# Refining a Minibinder Against an F5/8 Type C Domain, One Mutation at a Time

Target, an F5/8 type C domain-containing protein from Actinomycetes: MTASSHVDVYGAQNAVDGNPNTYWESRNNAFPQTLTVDLGAAKTVKRVVLKLPPAAAWATRTQTLSVLGSTDNSTYNTLKASAGYGFNPSSGNTATVTLPGTSARYLRLTFTGNTGWPAAQLSEVEAYTS

Starting binder, an 84-residue minibinder: QNLNLPGYRRLTVREMYERLRRLAGFVAEYAPEIQRKEFFATLDIVEEAYRAGEESVPLDIYMLAYHFIRNWEEMARELGYPLQ

Predicted structure:
Amino acid sequence: MTASSHVDVYGAQNAVDGNPNTYWESRNNAFPQTLTVDLGAAKTVKRVVLKLPPAAAWATRTQTLSVLGSTDNSTYNTLKASAGYGFNPSSGNTATVTLPGTSARYLRLTFTGNTGWPAAQLSEVEAYTS
Amino acid sequence: QNLNLPGYRRLTVREMYERLRRLAGFVAEYAPEIQRKEFFATLDIVEEAYRAGEESVPLDIYMLAYHFIRNWEEMARELGYPLQ
């Protein structure tokens, strides 16, 4: 797991630590920001599930992002074009990105906007083959 | 567990409450609606924990509280806004 930036105690490891109550946050006012996940092996990824902490104190926000995939961490292809994704705590603060089922070992999320804070924010990223 | 930074000390519930409370006027006046909503929801939870004598808040609430404190105290200082 690597990220383009992070602040303070909001490091990239928070997005893959299995604890939905911690989150990665990028530097403020510096979009685009990226988060790259190594799946350990090439997999046919059909869904990526993105989470923010489920606490009701979080307000609904839209993050604008694209998903890129790679087998070698060098050449990246777009798997999902940039789009807005709603994160609403009343429905689990979770967004699902459907992918075409391309083989990828590395997934790169590229964030370009957030209506709730001027940085990228993510508590968990999960990849599914179905 | 403690977060992975040298010299980091986790804030007590009292410290979280006192620092969030001092920010309330600034946030009410200057924060965008989404941030203002989150701030006051977070402050309410921390205040309840403080008055109940709790030693901690849930981790996700701690992360929000700490986030507001570090960012909004800095903004207040940069703008010259006096915190009460």
């Amino acid at each position: 797991m690597t990220a383009s930036s992070h602040v303070d105690v909001y490091g990239a490891q928070n997005a893959v630590d299995g604890n939905p109550n911690t989150y990665w946050e990028s530097r403020n006012n510096a979009f685009p920001q990226t988060l790259t996940v190594d799946l350990g092996a090439a997999k046919t990824v059909k869904r990526v599930v993105l989470k923010l902490p489920p606490a009701a104190a979080w307000a609904t926000r839209t993050q604008t992002l694209s998903v890129l995939g790679s087998t070698d961490n060098s050449t990246y292809n777009t798997l999902k074009a940039s789009a807005g994704y709603g994160f609403n705590p009343s429905s689990g603060n979770t967004a699902t990105v459907t992918l075409p089922g391309t083989s990828a070992r590395y997934l790169r999320l590229t964030f370009t906007g957030n209506t709730g804070w001027p940085a990228a924010q993510l508590s968990e990223v999960e990849a599914y083959t179905s | 567990q403690n977060l992975n930074l040298p010299g980091y000390r986790r804030l007590t519930v009292r410290e979280m409450y006192e620092r969030l409370r001092r920010l309330a006027g600034f946030v009410a006046e200057y924060a965008p609606e989404i941030q203002r909503k989150e701030f006051f929801a977070t402050l309410d939870i921390v205040e309840e924990a403080y008055r109940a004598g709790e030693e901690s808040v849930p981790l996700d609430i701690y992360m929000l509280a700490y986030h507001f404190i570090r960012n909004w105290e800095e903004m207040a200082r940069e703008l010259g806004y006096p915190l009460q």

Every structure and every outcome described here is computed, not measured, so whether any of these designs really binds is unknown.

The site on the target is built mostly from loops. One stretch runs through D8, V9 and Y10, another through N21, T22 and Y23, a third through A57, W58 and A59, and a fourth through T115, G116 and W117. R61 sits on a neighboring strand. The binder meets this surface mainly with helices 2 and 3. On helix 2, I34, Q35, E38 and A41 face the target; on helix 3, L59, D60, M63, L64, Y66, H67, R70 and N71 do.

Each trial changes the best design so far, called the incumbent, and is compared with it. A mutation is carried forward only if the predicted result improves.

## 1. Trial 1: E38→D

Adding E38→D to the binder should make binding far weaker, so the incumbent stays. In the incumbent, the binder's E38, on helix 2, lies against the target's W58 and A59, hydrogen-bonds to the backbone of A59 and forms a salt bridge with R61. With D38, the model finds no reliable placement on the target. Aspartate keeps the negative charge but is shorter, so reach is a likely reason.

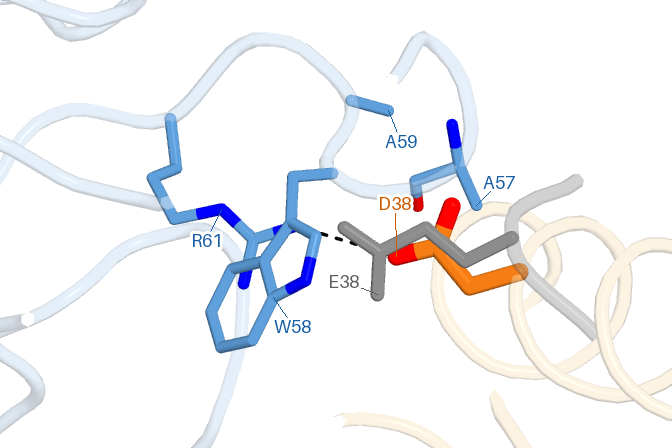
E38→D near target residues A57, W58, A59 and R61, with the old side chain in gray, the new one in orange and the target in blue. Here and below, any dashes link polar atoms that lie close in one sampled model; the description keeps to bonds found in a majority of the models.

## 2. Trial 2: E38→F

In the E38→F variant, recognition of the target is predicted to be far poorer, and the incumbent is kept. The same glutamate contacts are at stake: W58, A59 and the salt bridge with R61. Phenylalanine is large enough to touch a tryptophan, but it has no charge to offer R61, which probably matters here. The prediction gives no dependable pose for F38.

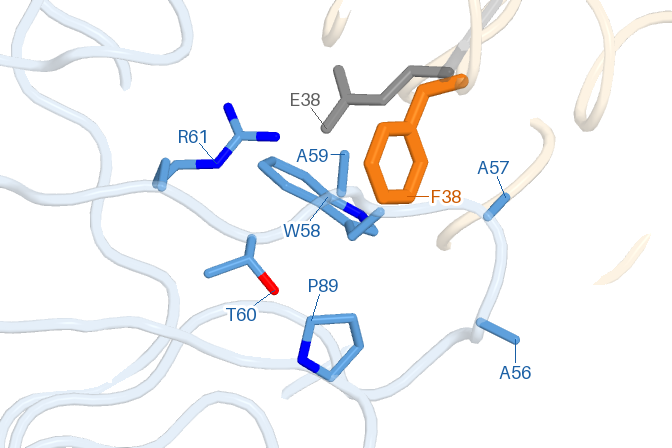
E38→F laid onto the earlier design's pose, with target residues A56, A57, W58, A59, T60, R61 and P89.

## 3. Trial 3: L64→E

Binding strength for the L64→E variant seems far lower than for the incumbent, by prediction, and the mutation is dropped. L64, on helix 3 of the binder, rests against the target's A57 and W58, a greasy patch. E64 has no trustworthy pose. The likely problem is a charged side chain placed where the neighbors are nonpolar.

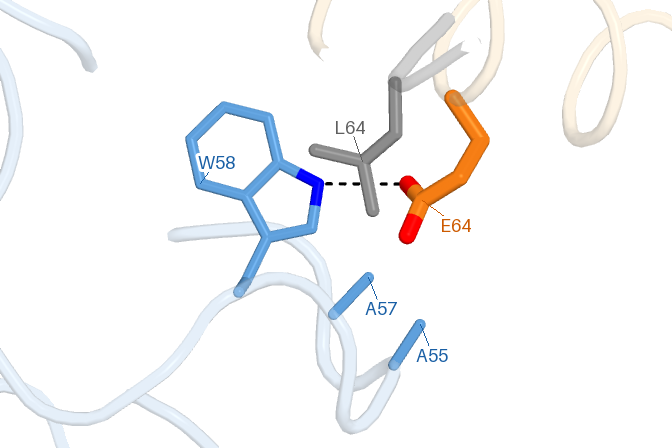
L64→E beside target residues A55, A57 and W58.

## 4. Trial 4: R70→D

R70→D: a far worse binder, by prediction, and the incumbent is unchanged. The binder's R70, on helix 3, touches the target's D8 and forms a salt bridge with it. Aspartate reverses the charge, so attraction would presumably become repulsion between two acids. The variant's position on the target cannot be modelled with confidence.

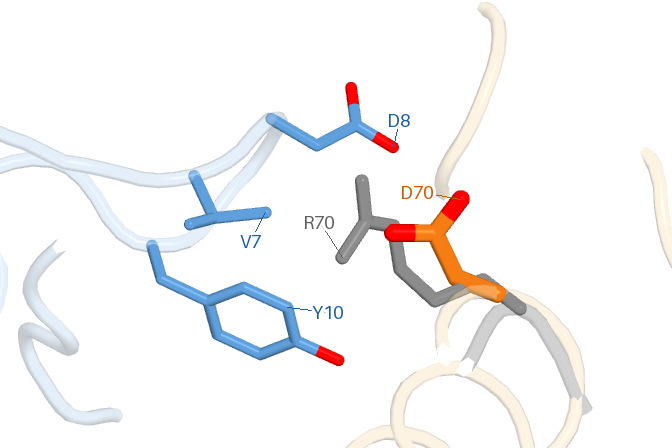
R70→D beside target residues V7, D8 and Y10.

## 5. Trial 5: N71→G

As a result of N71→G, much of the predicted affinity toward the target is lost, and the incumbent stands. N71, on helix 3 of the binder, hydrogen-bonds to the target's N28 and lies against W117. Glycine has no side chain to do either job, which is probably the cause. No reliable pose emerges for G71.

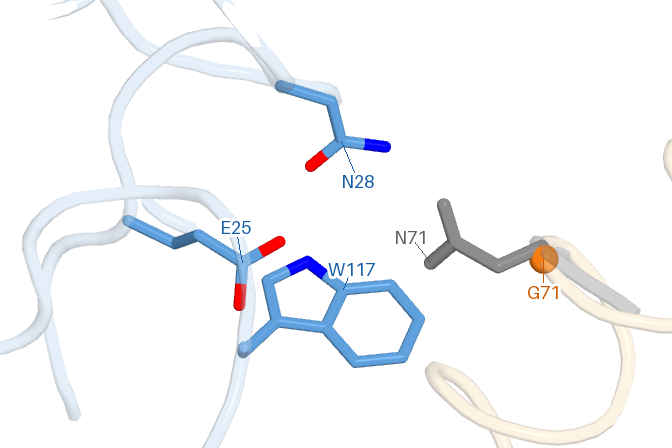
N71→G laid onto the earlier design's pose, with target residues E25, N28 and W117.

## 6. Trial 6: Y66→F

It seems that Y66→F, when placed in the incumbent, is strongly unfavorable to predicted binding, so Y66 remains. This helix 3 tyrosine of the binder hydrogen-bonds to the target's D8 and touches D8, V9 and Y10. Phenylalanine keeps the aromatic ring but lacks the hydroxyl, so the lost polar partner for D8 is a plausible reason. The variant yields no firm pose.

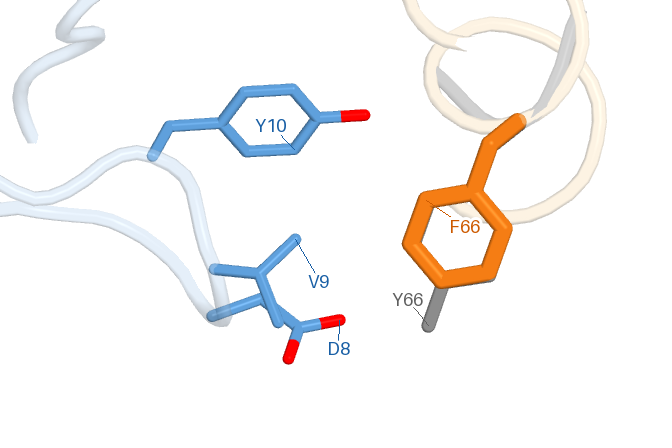
Y66→F beside target residues D8, V9 and Y10.

## 7. Trial 7: Y66→H

Adding Y66→H to the binder should make binding weaker, and the incumbent stays. The position is the same, with D8, V9 and Y10 of the target around it. Histidine is polar but smaller than tyrosine, and may not replace both its contact surface and its hydrogen bond to D8. Where H66 would sit is left uncertain by the model.

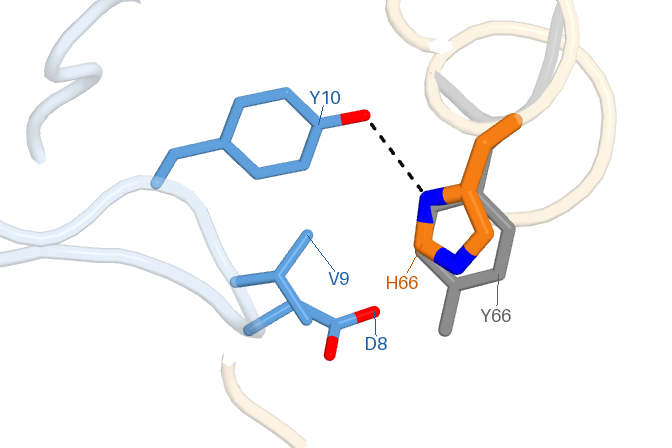
Y66→H beside target residues D8, V9 and Y10.

## 8. Trial 8: Y66→R

In the Y66→R variant, recognition of the target is predicted to be better, and this design becomes the new incumbent. The hydrogen bond from Y66 to the target's D8 gives way to a salt bridge from R66, which also touches V9. Elsewhere on the binder, R70 loses its own salt bridge with D8. A positive charge facing an acid is the likely benefit, even though the pairing has moved from one arginine to another.

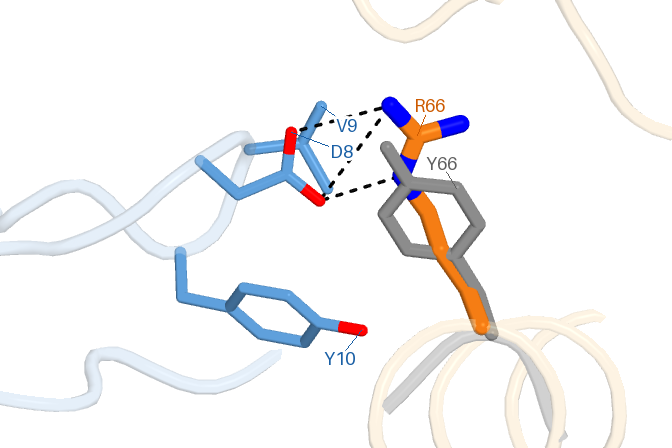
Y66→R beside target residues D8, V9 and Y10.

## 9. Trial 9: M63→W

Binding strength for the M63→W variant seems far lower than for the incumbent, by prediction, and M63 is retained. On helix 3 of the binder, M63 nestles among the target's V9, Y10, T22 and Y23, and its backbone hydrogen-bonds to Y10. Tryptophan is much bulkier, and this crowded spot may have no room for it. No convincing pose is found for W63.

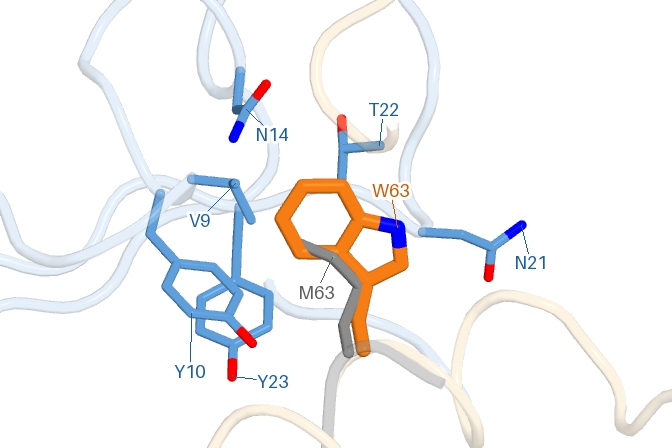
M63→W beside target residues V9, Y10, N14, N21, T22 and Y23.

## 10. Trial 10: R66→K

R66→K: a far worse binder, by prediction, so the incumbent keeps its arginine. R66 on the binder forms a salt bridge with the target's D8 and touches V9. Lysine carries the same charge, yet the model cannot place the variant dependably. Charge alone is therefore not enough here; arginine's larger, more versatile polar group may be what counts.

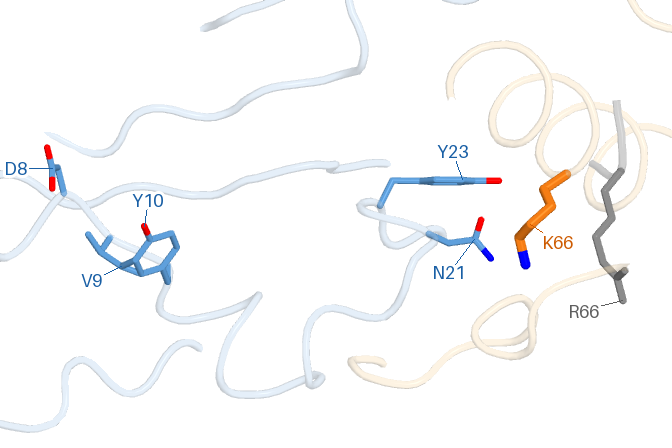
R66→K beside target residues D8, V9, Y10, N21 and Y23.

## 11. Trial 11: I61→W

As a result of I61→W, much of the predicted affinity toward the target is lost, and the incumbent stays. I61, on helix 3 of the binder, only grazes the target's A57, whereas W61 presses fully against it. That gain comes with losses on helix 2: I34 no longer touches T115 or G116, and E38 no longer touches W58. The added bulk probably disturbs the fit of its neighbors.

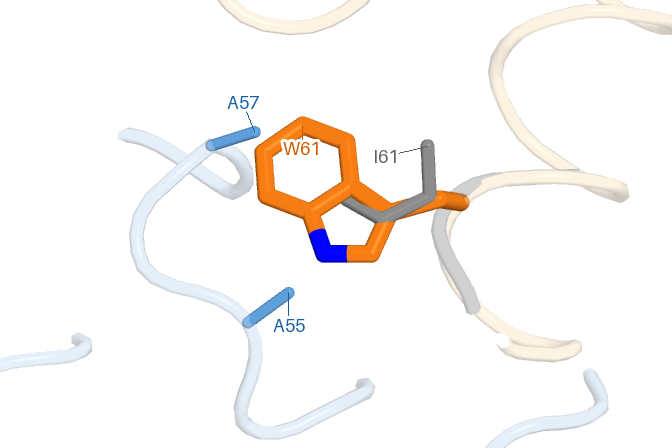
I61→W beside target residues A55 and A57.

## 12. Trial 12: W72→Y

It seems that W72→Y, when placed in the incumbent, is favorable to predicted binding, and the mutation is carried forward. W72, on helix 3 of the binder, has only a marginal contact with the target's W117. Y72 makes a fuller one. Tyrosine is smaller but still aromatic, which may suit a tryptophan neighbor.

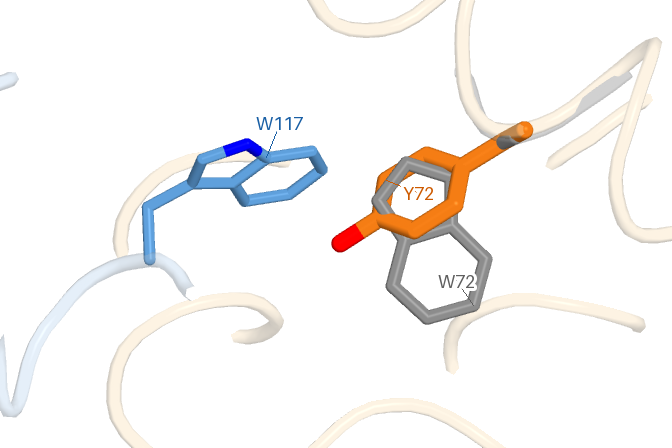
W72→Y beside target residue W117.

## 13. Trial 13: L64→W

Adding L64→W to the binder should make binding far weaker, and the incumbent holds. W64 keeps leucine's contacts with the target's A57 and W58 and adds one with Y23, but the binder's I34 loses its contact with T115. The extra contact does not pay for itself. Tryptophan, though nonpolar enough for the patch, may simply be too large.

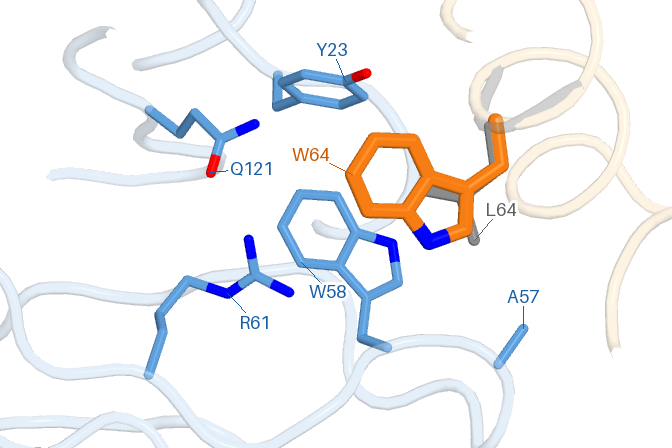
L64→W beside target residues Y23, A57, W58, R61 and Q121.

## 14. Trial 14: Q35→K

In the Q35→K variant, recognition of the target is predicted to be far poorer, so Q35 remains. This helix 2 residue of the binder lies against the target's W117. Lysine swaps a neutral polar group for a positive charge, and that charge may be costly to hold against the tryptophan. The model offers no solid pose, so the contacts themselves cannot confirm this.

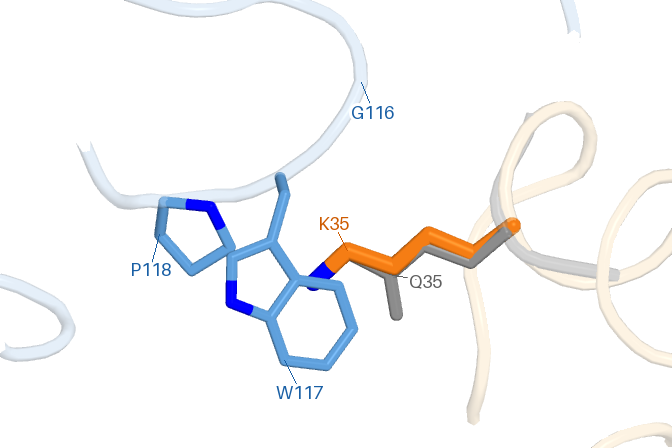
Q35→K laid onto the earlier design's pose, with target residues G116, W117 and P118.

## 15. Trial 15: K37→R

Binding strength for the K37→R variant seems about level with the incumbent, by prediction, and the mutation is not carried forward. K37, on helix 2 of the binder, has no lasting contact with the target. R37 gains a hydrogen bond to the backbone of W58 and touches A59. The contacts do not explain why these additions bring no predicted benefit.

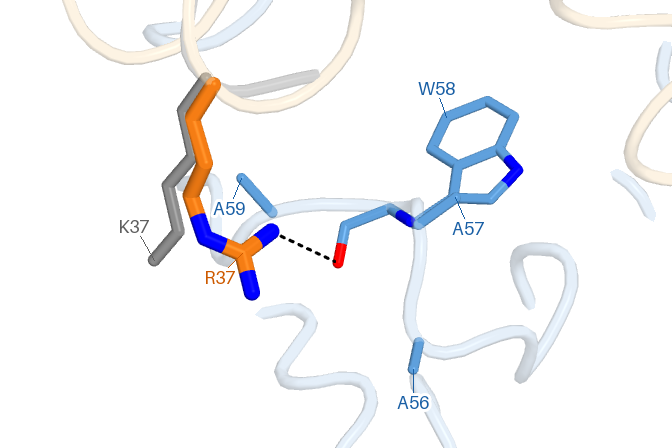
K37→R beside target residues A56, A57, W58 and A59.

## 16. Trial 16: D60→S

D60→S: a better binder, by prediction, and the new incumbent. D60, on helix 3 of the binder, touches the target's N21 and A55; S60 keeps only N21. The improvement thus comes with one contact fewer. Neither neighbor offers a positive charge to pair with an acid, so a small neutral side chain may sit there at less cost.

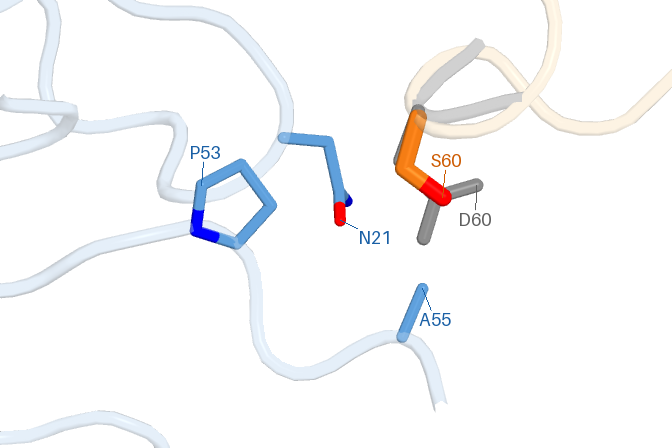
D60→S beside target residues N21, P53 and A55.

## 17. Trial 17: E38→Q

As a result of E38→Q, much of the predicted affinity toward the target is lost, and the incumbent stays. Q38 still touches the target's W58 and A59 and hydrogen-bonds to R61, but the salt bridge and the hydrogen bond to the backbone of A59 are gone. Elsewhere, the binder's M63 loses V9 and H67 loses its packing against Y10. Glutamine is close to glutamate in size, so the missing charge is the likeliest reason.

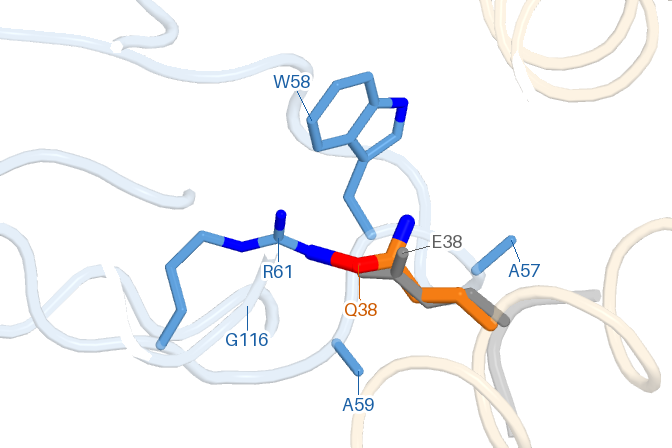
E38→Q beside target residues A57, W58, A59, R61 and G116.

## The Final Design

The best design carries Y66→R, W72→Y and D60→S, and is predicted to bind far better than the starting one.

Final binder: QNLNLPGYRRLTVREMYERLRRLAGFVAEYAPEIQRKEFFATLDIVEEAYRAGEESVPLSIYMLARHFIRNYEEMARELGYPLQ

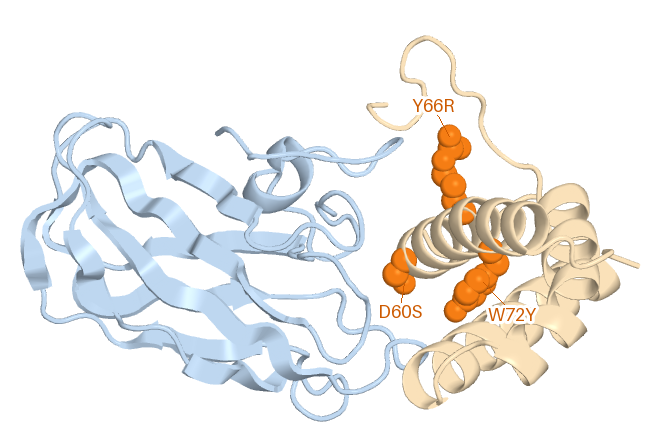
The whole final complex, with the target in pale blue, the binder in pale orange and the side chains that differ from the start as orange spheres.

## What This Target Wants From a Binder

The predictions favor a glutamate at position 38, facing R61 and the W58–A59 loop. Shortening it, removing its charge or replacing it with an aromatic ring all score as large losses, so both length and charge seem to matter.

Facing D8, they favor arginine at position 66. Tyrosine is workable there, but phenylalanine, histidine and, once arginine is in place, lysine all fare worse. An acid at position 70, also near D8, is best avoided, although that was tested only while residue 66 was still tyrosine.

Against A57 and W58, position 64 favors a mid-sized nonpolar side chain: glutamate and tryptophan both fail. Tryptophan also fails at 61 and 63, which suggests that added bulk along this face of helix 3 is risky, even when it brings new contacts.

Around W117, the predictions favor tyrosine at 72, glutamine over lysine at 35, and asparagine over glycine at 71. Near N21, small and neutral serine is preferred to aspartate at 60. Each of these rests on a single comparison, so they are weaker lessons than the one at 38. The broader lesson is that counting contacts is not enough: a mutation can add them without helping, or give one up and still look better.